# Nanobody substitutions against a Flavobacteriaceae four helix bundle protein

The target is a four helix bundle protein from Flavobacteriaceae.

Target sequence, possibly one domain of the protein: MRDFRKLDIWKNGIELVKQIYQLSNKLPSEEKFGLRSQITRAAVSVPSNIAEGCSRNSEVEFKRFLEIAIGSLFEVETQLIIVQELKFIEE

Starting nanobody, numbered sequentially along the chain: QLQLVESGGGLVQAGGSMRLSCAASRNIFIDFMGWHRQAPGKQRELVAEIILDSTDYADSVKGRFTISRDNTKNTVYLQMNSLKVEDTAVYYCAALEIGSLRTYWGQGTQVTVSS

The predicted pose of the binder on its target:
């Protein structure tokens, strides 16, 4: 088992969540239950899955949770591109 | 691997202005970009950050500094106005790369504000 608090990827995941929440507050109010909800959920999943992986005794299971976290990162990345393409945040 | 190169620092009189540039080696469009600074003997501190067109500032620089981005040049800027002696520091450009969750730092540029 690993102490997730010592992992840079977990610390940077927490920073990701902070930044996404700040950004999401600037999204249009009609996206409250749409993109705002989706991107914050995806962002929170990143450090959550890293931490859960750290509780596992096998390297295979740890890697599996890191892969889930990577999937959530790609979700966030895609959603940021959507925010930009639809001009949901003022230039 | 993302590389960041700061430029634009130097010596300036108190009350003056200066613009820092951070050139990235690739598109930084969706990355969390920021400026940090470190005065001698002090801890590095966040100054300003930008993601897309959303910006935030440290209280000590709010109203005086402006962070901006030119995506066509893969460059982030820090416009520093009404400079004070206490703004003297090495200024570092930083990026949090979304796809890897890695933080990248430039080598820094010195800003010296003389009274």
């Amino acid at each position: 088992m690993r102490d997730f608090r010592k992992l840079d990827i977990w610390k940077n995941g927490i920073e990701l969540v902070k930044q996404i929440y700040q950004l999401s507050n600037k999204l249009p109010s009609e996206e409250k239950f749409g993109l705002r909800s989706q991107i914050t959920r995806a962002a929170v999943s990143v450090p959550s899955n890293i931490a859960e992986g750290c509780s596992r005794n096998s390297e295979v299971e740890f890697k599996r949770f890191l892969e889930i976290a990577i999937g959530s990162l790609f979700e966030v990345e895609t959603q940021l591109i959507i925010v930009q393409e639809l001009k949901f945040i003022e230039e | 691997q993302l590389q960041l190169v700061e430029s634009g620092g130097g010596l300036v009189q108190a009350g003056g202005s200066m613009r820092l540039s951070c050139a990235a080696s690739r598109n930084i469009f969706i990355d969390f970009m920021g400026w940090h600074r470190q005065a001698p003997g002090k801890q590095r501190e966040l100054v300003a950050e930008i993601i897309l067109d959303s910006t935030d500032y440290a209280d000590s620089v709010k109203g005086r500094f402006t962070i901006s981005r030119d995506n066509t040049k893969n460059t982030v800027y820090l416009q520093m106005n009404s400079l004070k002696v206490e703004d003297t520091a090495v200024y570092y450009c930083a990026a949090l790369e979304i796809g890897s969750l890695r933080t990248y730092w430039g080598q820094g540029t010195q800003v010296t504000v003389s009274s």

All structures and outcomes described here are computed predictions, and none comes from an experiment.

## The binder's loops against the bundle

Step 1 makes the substitution I30->K in the binder's CDR1, and predicted binding is weaker. I30 rests against target E77, so a lysine might seem well placed to pair with that acid, but the variant has no reliable pose. The position may prefer a nonpolar side chain. The starting design remains the template, meaning the best design so far, on which each step is built and against which it is judged.

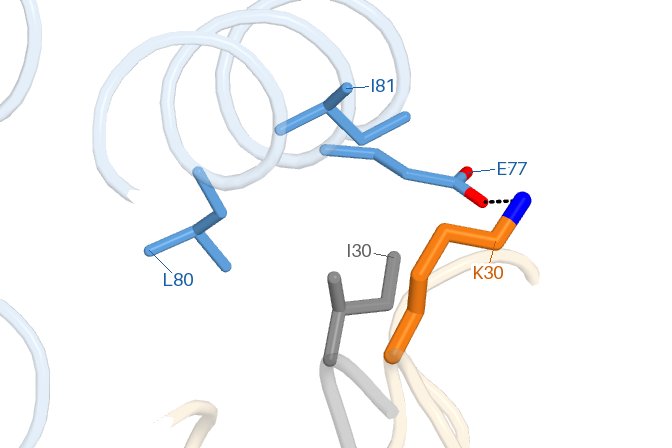
Binder I30->K beside target E77, L80 and I81, with the old side chain in gray, the new one in orange and target residues in blue. Dashes in these pictures mark polar contacts in a single prediction; the text goes by what most predictions agree on, which may be fewer bonds.

In step 2, L101->N in CDR3 is predicted to impair binding severely. Binder L101 lies against target N12, G13, L16 and L73, and also makes a backbone hydrogen bond to N12. The variant cannot be placed with confidence. Asparagine is close to leucine in size but polar, so it probably makes a poor partner for the target's leucines. L101 stays.

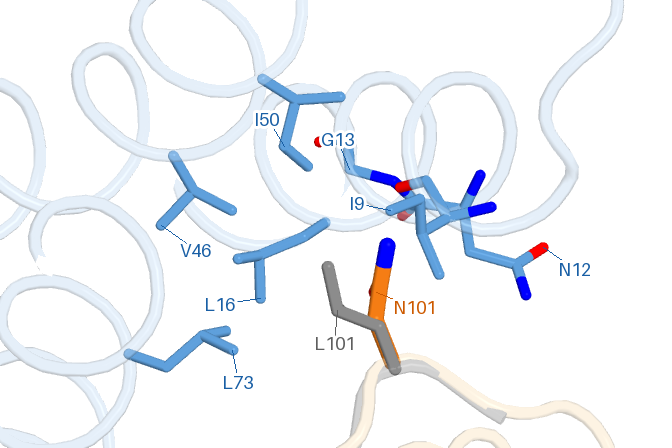
Binder L101->N, overlaid on the template's pose, with target N12, G13, L16 and L73.

Computed binding goes down in step 3 with D53->L in CDR2, which is set aside. Binder D53 touches target E91, bringing like charges together, so removing the charge looks attractive. The leucine variant's pose is uncertain, however, and the contacts do not explain the loss.

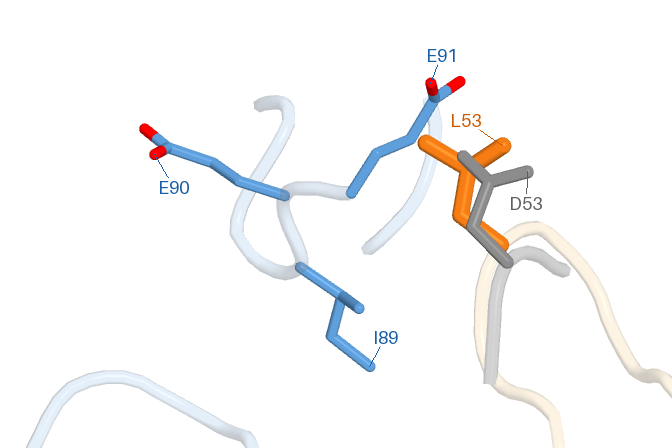
Binder D53->L next to target I89, E90 and E91.

Step 4, L52->W, is disfavored by the calculation. Binder L52 meets a largely nonpolar stretch of target helix at L80, V83 and Q84. Tryptophan is also hydrophobic, but its rigid double ring may not fit where leucine does, although there is no dependable pose to check this against. The template keeps L52.

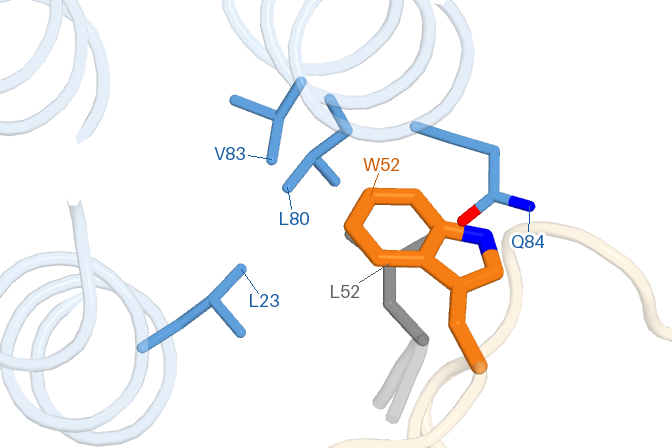
Binder L52->W among target L23, L80, V83 and Q84.

With L96->W in step 5, predicted binding is much weaker, and the template is unchanged. Binder L96, in CDR3, sits against target N12, while the tryptophan variant has no well-defined placement. A plausible reading is that the space between this loop and the target helix suits leucine's shape and cannot take a much larger group.

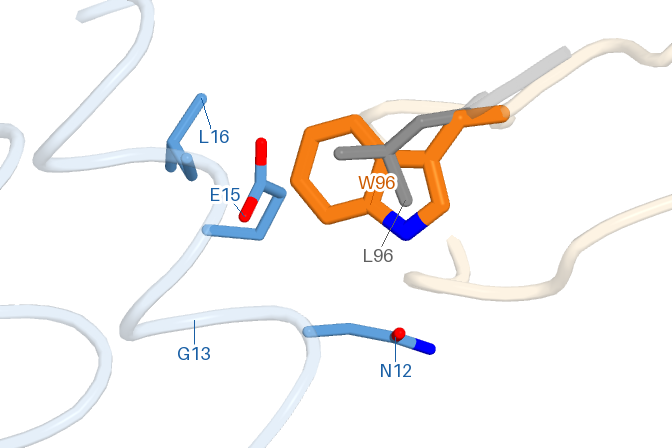
Binder L96->W facing target N12, G13, E15 and L16.

## CDR1 and CDR3 on the target's helices

Step 6 introduces F29->Q in CDR1 and is predicted to improve binding. Binder F29 simply leans on target Q84, whereas Q29 keeps that contact and adds a hydrogen bond to it. A glutamine amide can both donate and accept hydrogen bonds, which likely makes it a better match for the target's amide than a phenyl ring. This variant becomes the template.

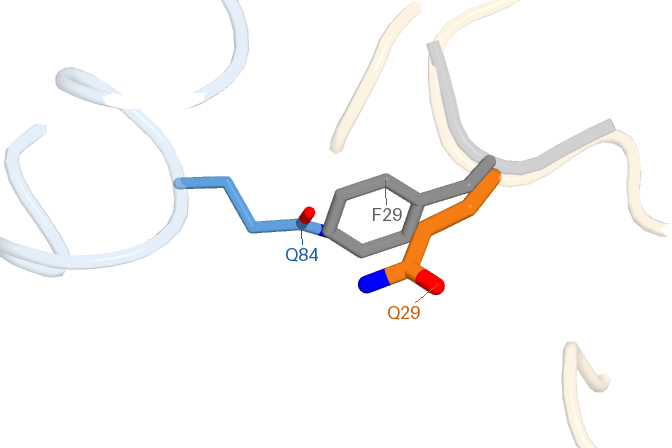
Binder F29->Q alongside target Q84.

I98->Y, in step 7, is strongly disfavored by the calculation. In the new template, I98 of the binder's CDR3 contacts target E77. Tyrosine could in principle offer that acid a hydrogen bond, but no trustworthy pose emerges. The long aromatic side chain may crowd a site that accommodates a compact, branched one, and I98 is retained.

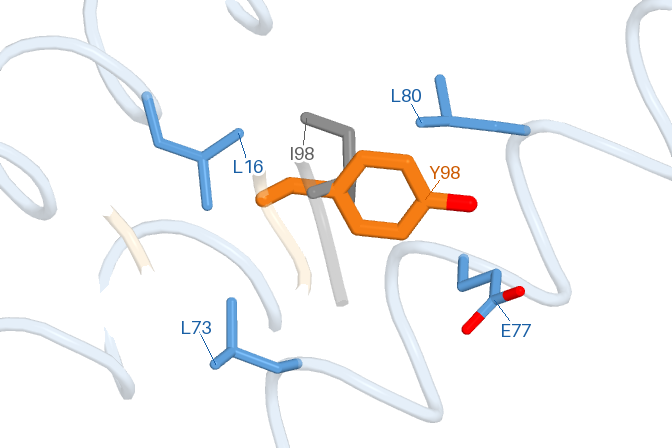
Binder I98->Y with target L16, L73, E77 and L80.

Step 8 tries L96->S, and computed binding goes down sharply. Leucine's contact is with target N12, and where the serine variant would sit is unresolved. Although N12 is polar, a small polar partner does not help. Taken with the tryptophan result, this suggests that binder position 96 needs a medium-sized nonpolar side chain to fill its space, so leucine stays.

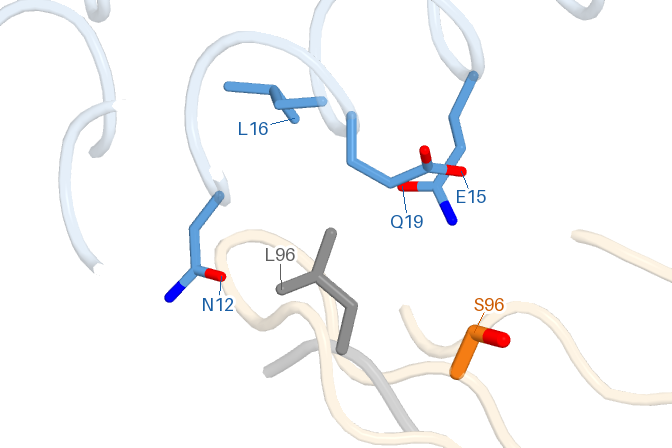
Binder L96->S near target N12, E15, L16 and Q19.

In step 9, F32->R in CDR1 is predicted to be harmful and is not kept. Binder F32 covers target L16, Q19 and I20, while the arginine variant yields no reliable arrangement. The likely cost is exchanging a wholly nonpolar ring for a flexible, charged group beside the target's leucine and isoleucine.

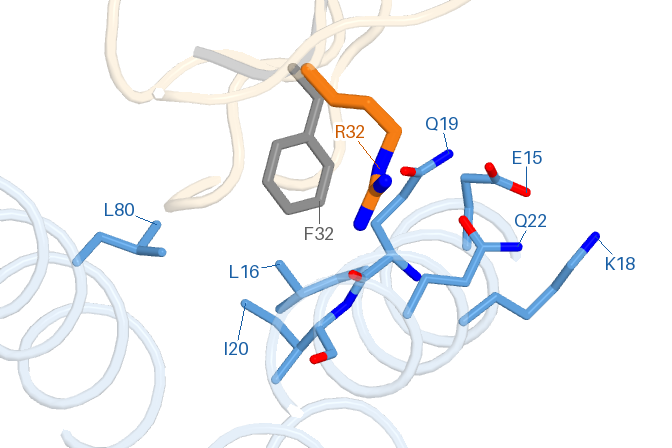
Binder F32->R, superposed on the template's pose, with target residues including L16, Q19 and I20.

## CDR2 and the target's C-terminal region

Predicted binding is weaker after L52->T in step 10. In the current template, binder L52 reaches target L23, V83 and Q84. Threonine reaches only Q84, and binder S54 also loses its packing against target K26. The shorter, more polar side chain seems unable to span the hydrophobic surface. Leucine, which has fared better than both a larger and a smaller residue, is kept.

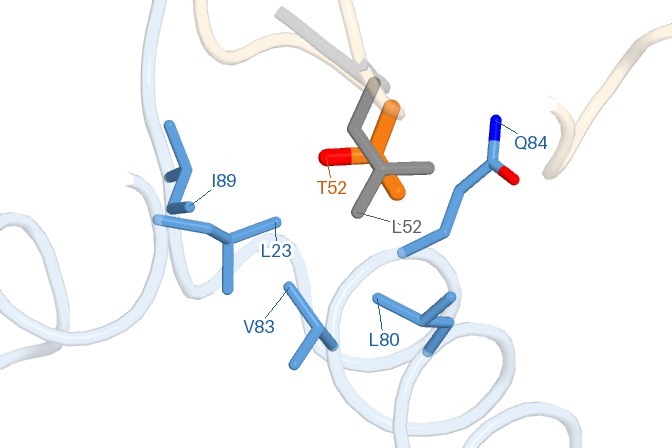
Binder L52->T amid target L23, L80, V83, Q84 and I89.

Step 11, D53->F, is predicted to be harmless, though no real help. Binder D53 only grazes target I89 in this template. Phenylalanine lies against target E90 and E91, and binder I98 gains a contact with target L80. A ring on charged loop residues may contribute little, since these tend to be mobile and well hydrated. The template does not change.

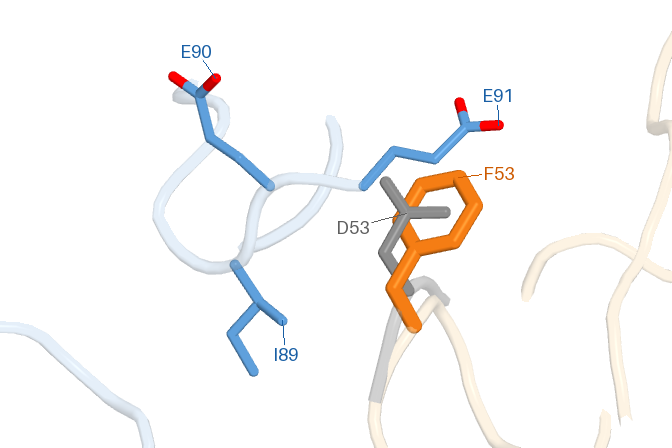
Binder D53->F by target I89, E90 and E91.

T55->Y in step 12 leaves computed binding about the same and is not carried forward. Both residues make a backbone hydrogen bond to target K26, which probably explains the tolerance, as such a bond need not depend on the side chain. Binder L52 loses touch with target L23 at no evident net cost.

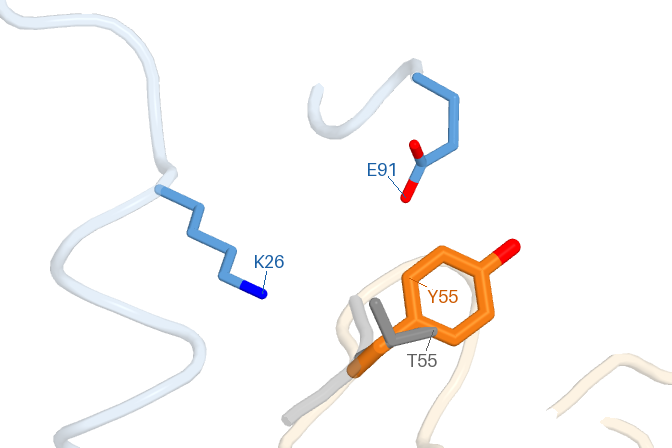
Binder T55->Y with target K26 and E91.

Step 13 makes D53->G, and predicted binding is stronger. Aspartate brushes target I89, and glycine comes only marginally into contact with I89, E90 and E91. Elsewhere, binder I98 gains target L80 while binder L52 loses target L23. Each of those shifts has already appeared in a neutral step, so the contacts offer no clear explanation. Nor is removing the charge enough, given the leucine and phenylalanine results. Glycine may instead let CDR2 adopt a backbone turn that is awkward for other residues. G53 joins Q29 in the template.

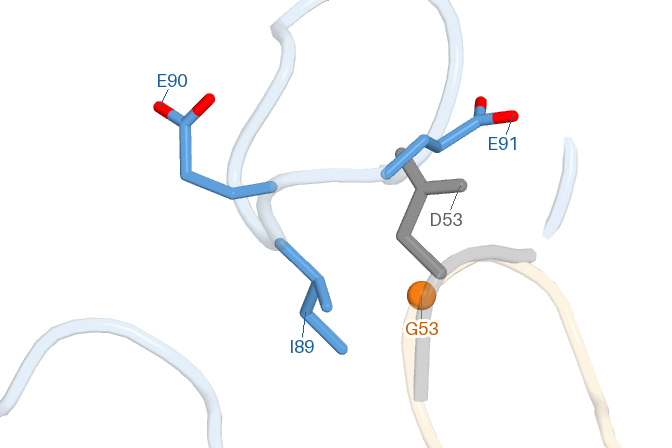
Binder D53->G opposite target I89, E90 and E91.

## The surface around target L16

In step 14, L101->F is predicted to be very harmful. Binder L101 fits against target N12, G13, L16 and L73, with its backbone hydrogen bond to N12, and the phenylalanine variant has no convincing pose. Since asparagine also fares badly, the site appears to demand both nonpolar character and leucine's shape. A helix glycine such as G13 can leave a small hollow, perhaps too tight here for a ring. L101 remains.

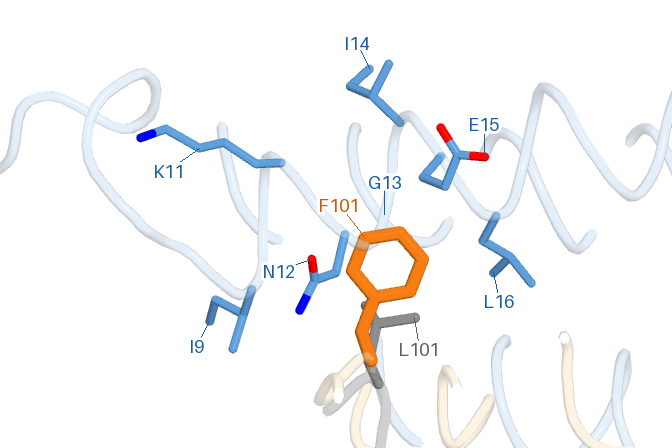
Binder L101->F, laid onto the template's pose, near target I9, N12, G13 and L16.

Computed binding goes down with F32->W in step 15, and the template stands. Tryptophan touches target Q19 and forms a hydrogen bond to it, but gives up phenylalanine's contacts with target L16 and I20. The new polar interaction apparently does not repay the lost hydrophobic packing.

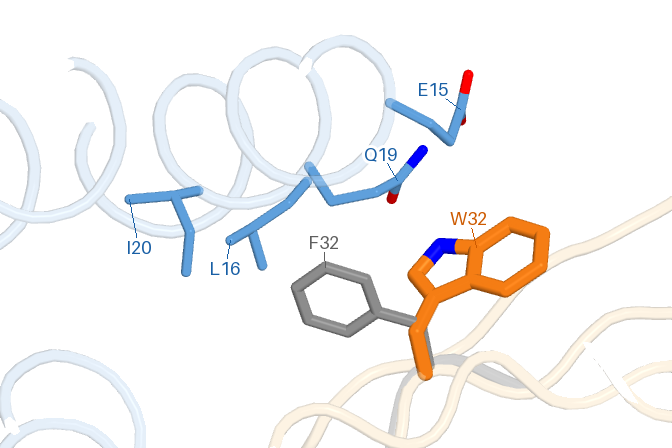
Binder F32->W against target E15, L16, Q19 and I20.

Step 16, F32->Y, is predicted to impair binding as well. Tyrosine keeps target Q19 but loses L16 and I20, while binder L52 regains target L23. Even one added hydroxyl seems enough to unseat the ring. Arginine, tryptophan and tyrosine are all longer and more polar than phenylalanine, which suggests a close nonpolar fit at this position. The template keeps F32.

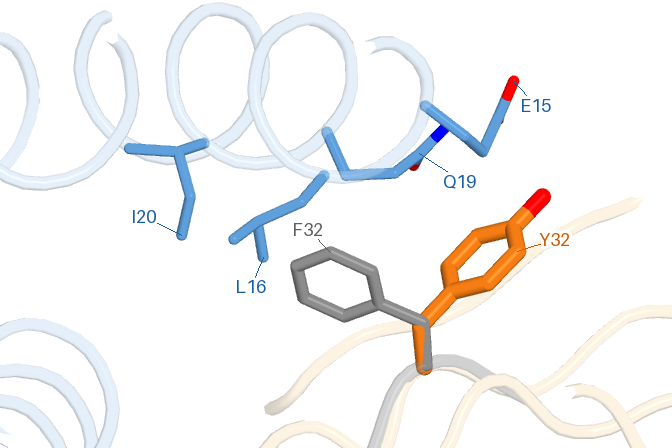
Binder F32->Y shown with target E15, L16, Q19 and I20.

## Around target L23, K26 and L80

With I51->F in step 17, predicted binding is essentially unchanged. Binder I51 contacts target L23, and phenylalanine extends this to Q19 and L80. Its neighbours adjust: binder F32 trades target I20 for E15, binder L52 trades target V83 and Q84 for L23, and binder G53 gains a backbone hydrogen bond to target K26. Gains and losses appear to cancel, and I51 stays.

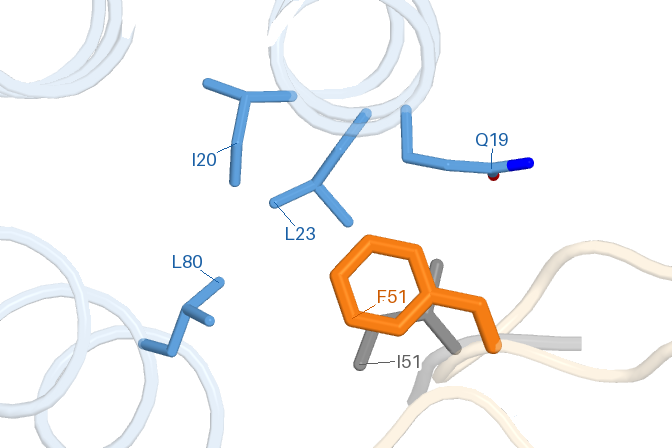
Binder I51->F among target Q19, I20, L23 and L80.

Step 18 introduces S54->D, which is heavily disfavored by the calculation. Binder S54 rests against target K26 and hydrogen bonds to it. Aspartate keeps the contact and forms a salt bridge instead, and binder L52 picks up target L23. These contacts do not account for so large a loss. One possibility is that stripping water from the carboxylate costs more than the ion pair returns. Serine is retained.

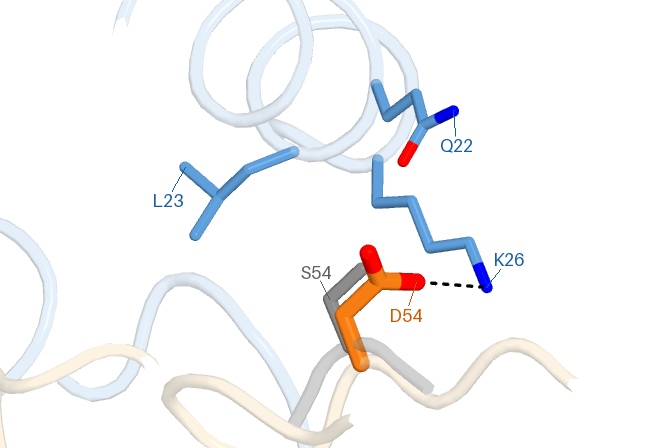
Binder S54->D beside target Q22, L23 and K26.

In step 19, I30->F makes predicted binding much stronger. Binder I30 touches target E77 and I81, whereas phenylalanine lies across L80, I81 and Q84. Binder F32 also gains target L80, binder D56 gains target Q22, and binder I98 exchanges target L80 for L16. The ring probably covers the nonpolar face of this helix more fully, a reading consistent with the poor result for lysine. F30 enters the template.

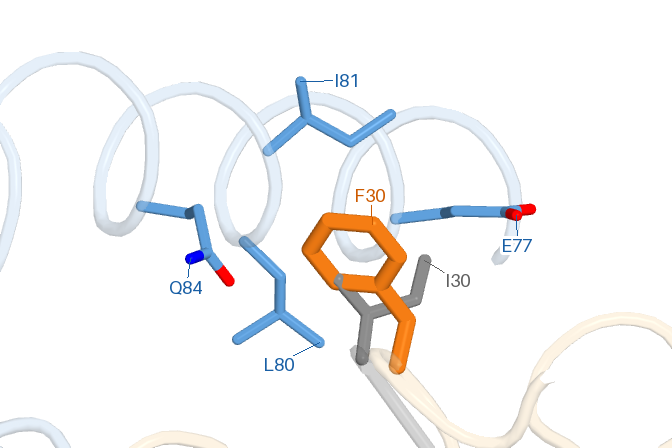
Binder I30->F with target E77, L80, I81 and Q84.

## The whole interface

The best design of the series carries F29->Q + I30->F + D53->G, and its predicted binding is much stronger than that of the starting nanobody. Its interface is modelled with confidence.

Final sequence: QLQLVESGGGLVQAGGSMRLSCAASRNIQFDFMGWHRQAPGKQRELVAEIILGSTDYADSVKGRFTISRDNTKNTVYLQMNSLKVEDTAVYYCAALEIGSLRTYWGQGTQVTVSS

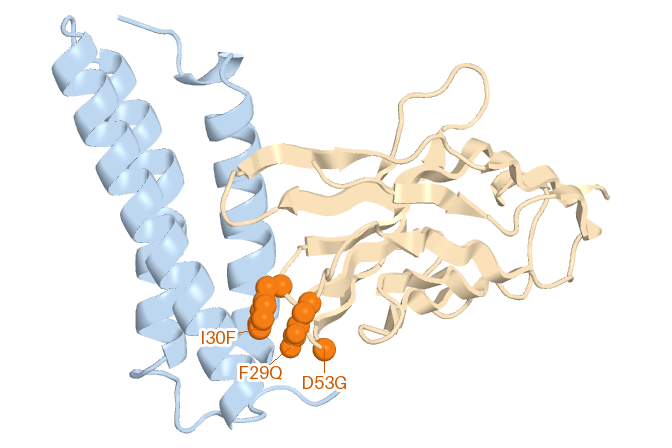
The whole final complex, with the target in pale blue, the binder in pale orange and side chains that differ from the start as orange spheres.

The predictions favor a binder that covers the target's helices with closely fitting nonpolar side chains. In CDR1, this means phenylalanine at position 30, over target L80, I81 and Q84, and at position 32, over target L16, Q19, I20 and L80. CDR3 is especially sensitive, with every substitution tried there causing a large predicted loss. It does best with medium-sized aliphatic residues: L96 against target N12, E15 and L16, I98 against target L16, V76 and E77, and L101 against target N12, G13, L16 and L73. In CDR2, leucine is preferred at position 52, beside target V83 and Q84, while position 51 accepts isoleucine or phenylalanine against target L23.

Around this core, the calculation favors neutral hydrogen-bonding side chains at binder Q29, paired with target Q84, and binder S54, paired with target K26. Position 53 does best as glycine, and position 55, with its backbone hydrogen bond, tolerates threonine or tyrosine. The final model also has a salt bridge from binder E49 to target K18 and hydrogen bonds from binder D56 and T103 to target Q22 and N12 respectively, although no step tests these positions.

The predictions argue against putting charged or polar groups at the binder's hydrophobic positions, replacing L52 or the CDR3 aliphatic residues with aromatic rings, and shortening L52 or L96 to small polar residues. They also argue against aspartate at position 54, despite its salt bridge. On this target, an added hydrogen bond or ion pair is not enough by itself to improve predicted binding, and it should be weighed against any packing it displaces and any charge it brings into the interface.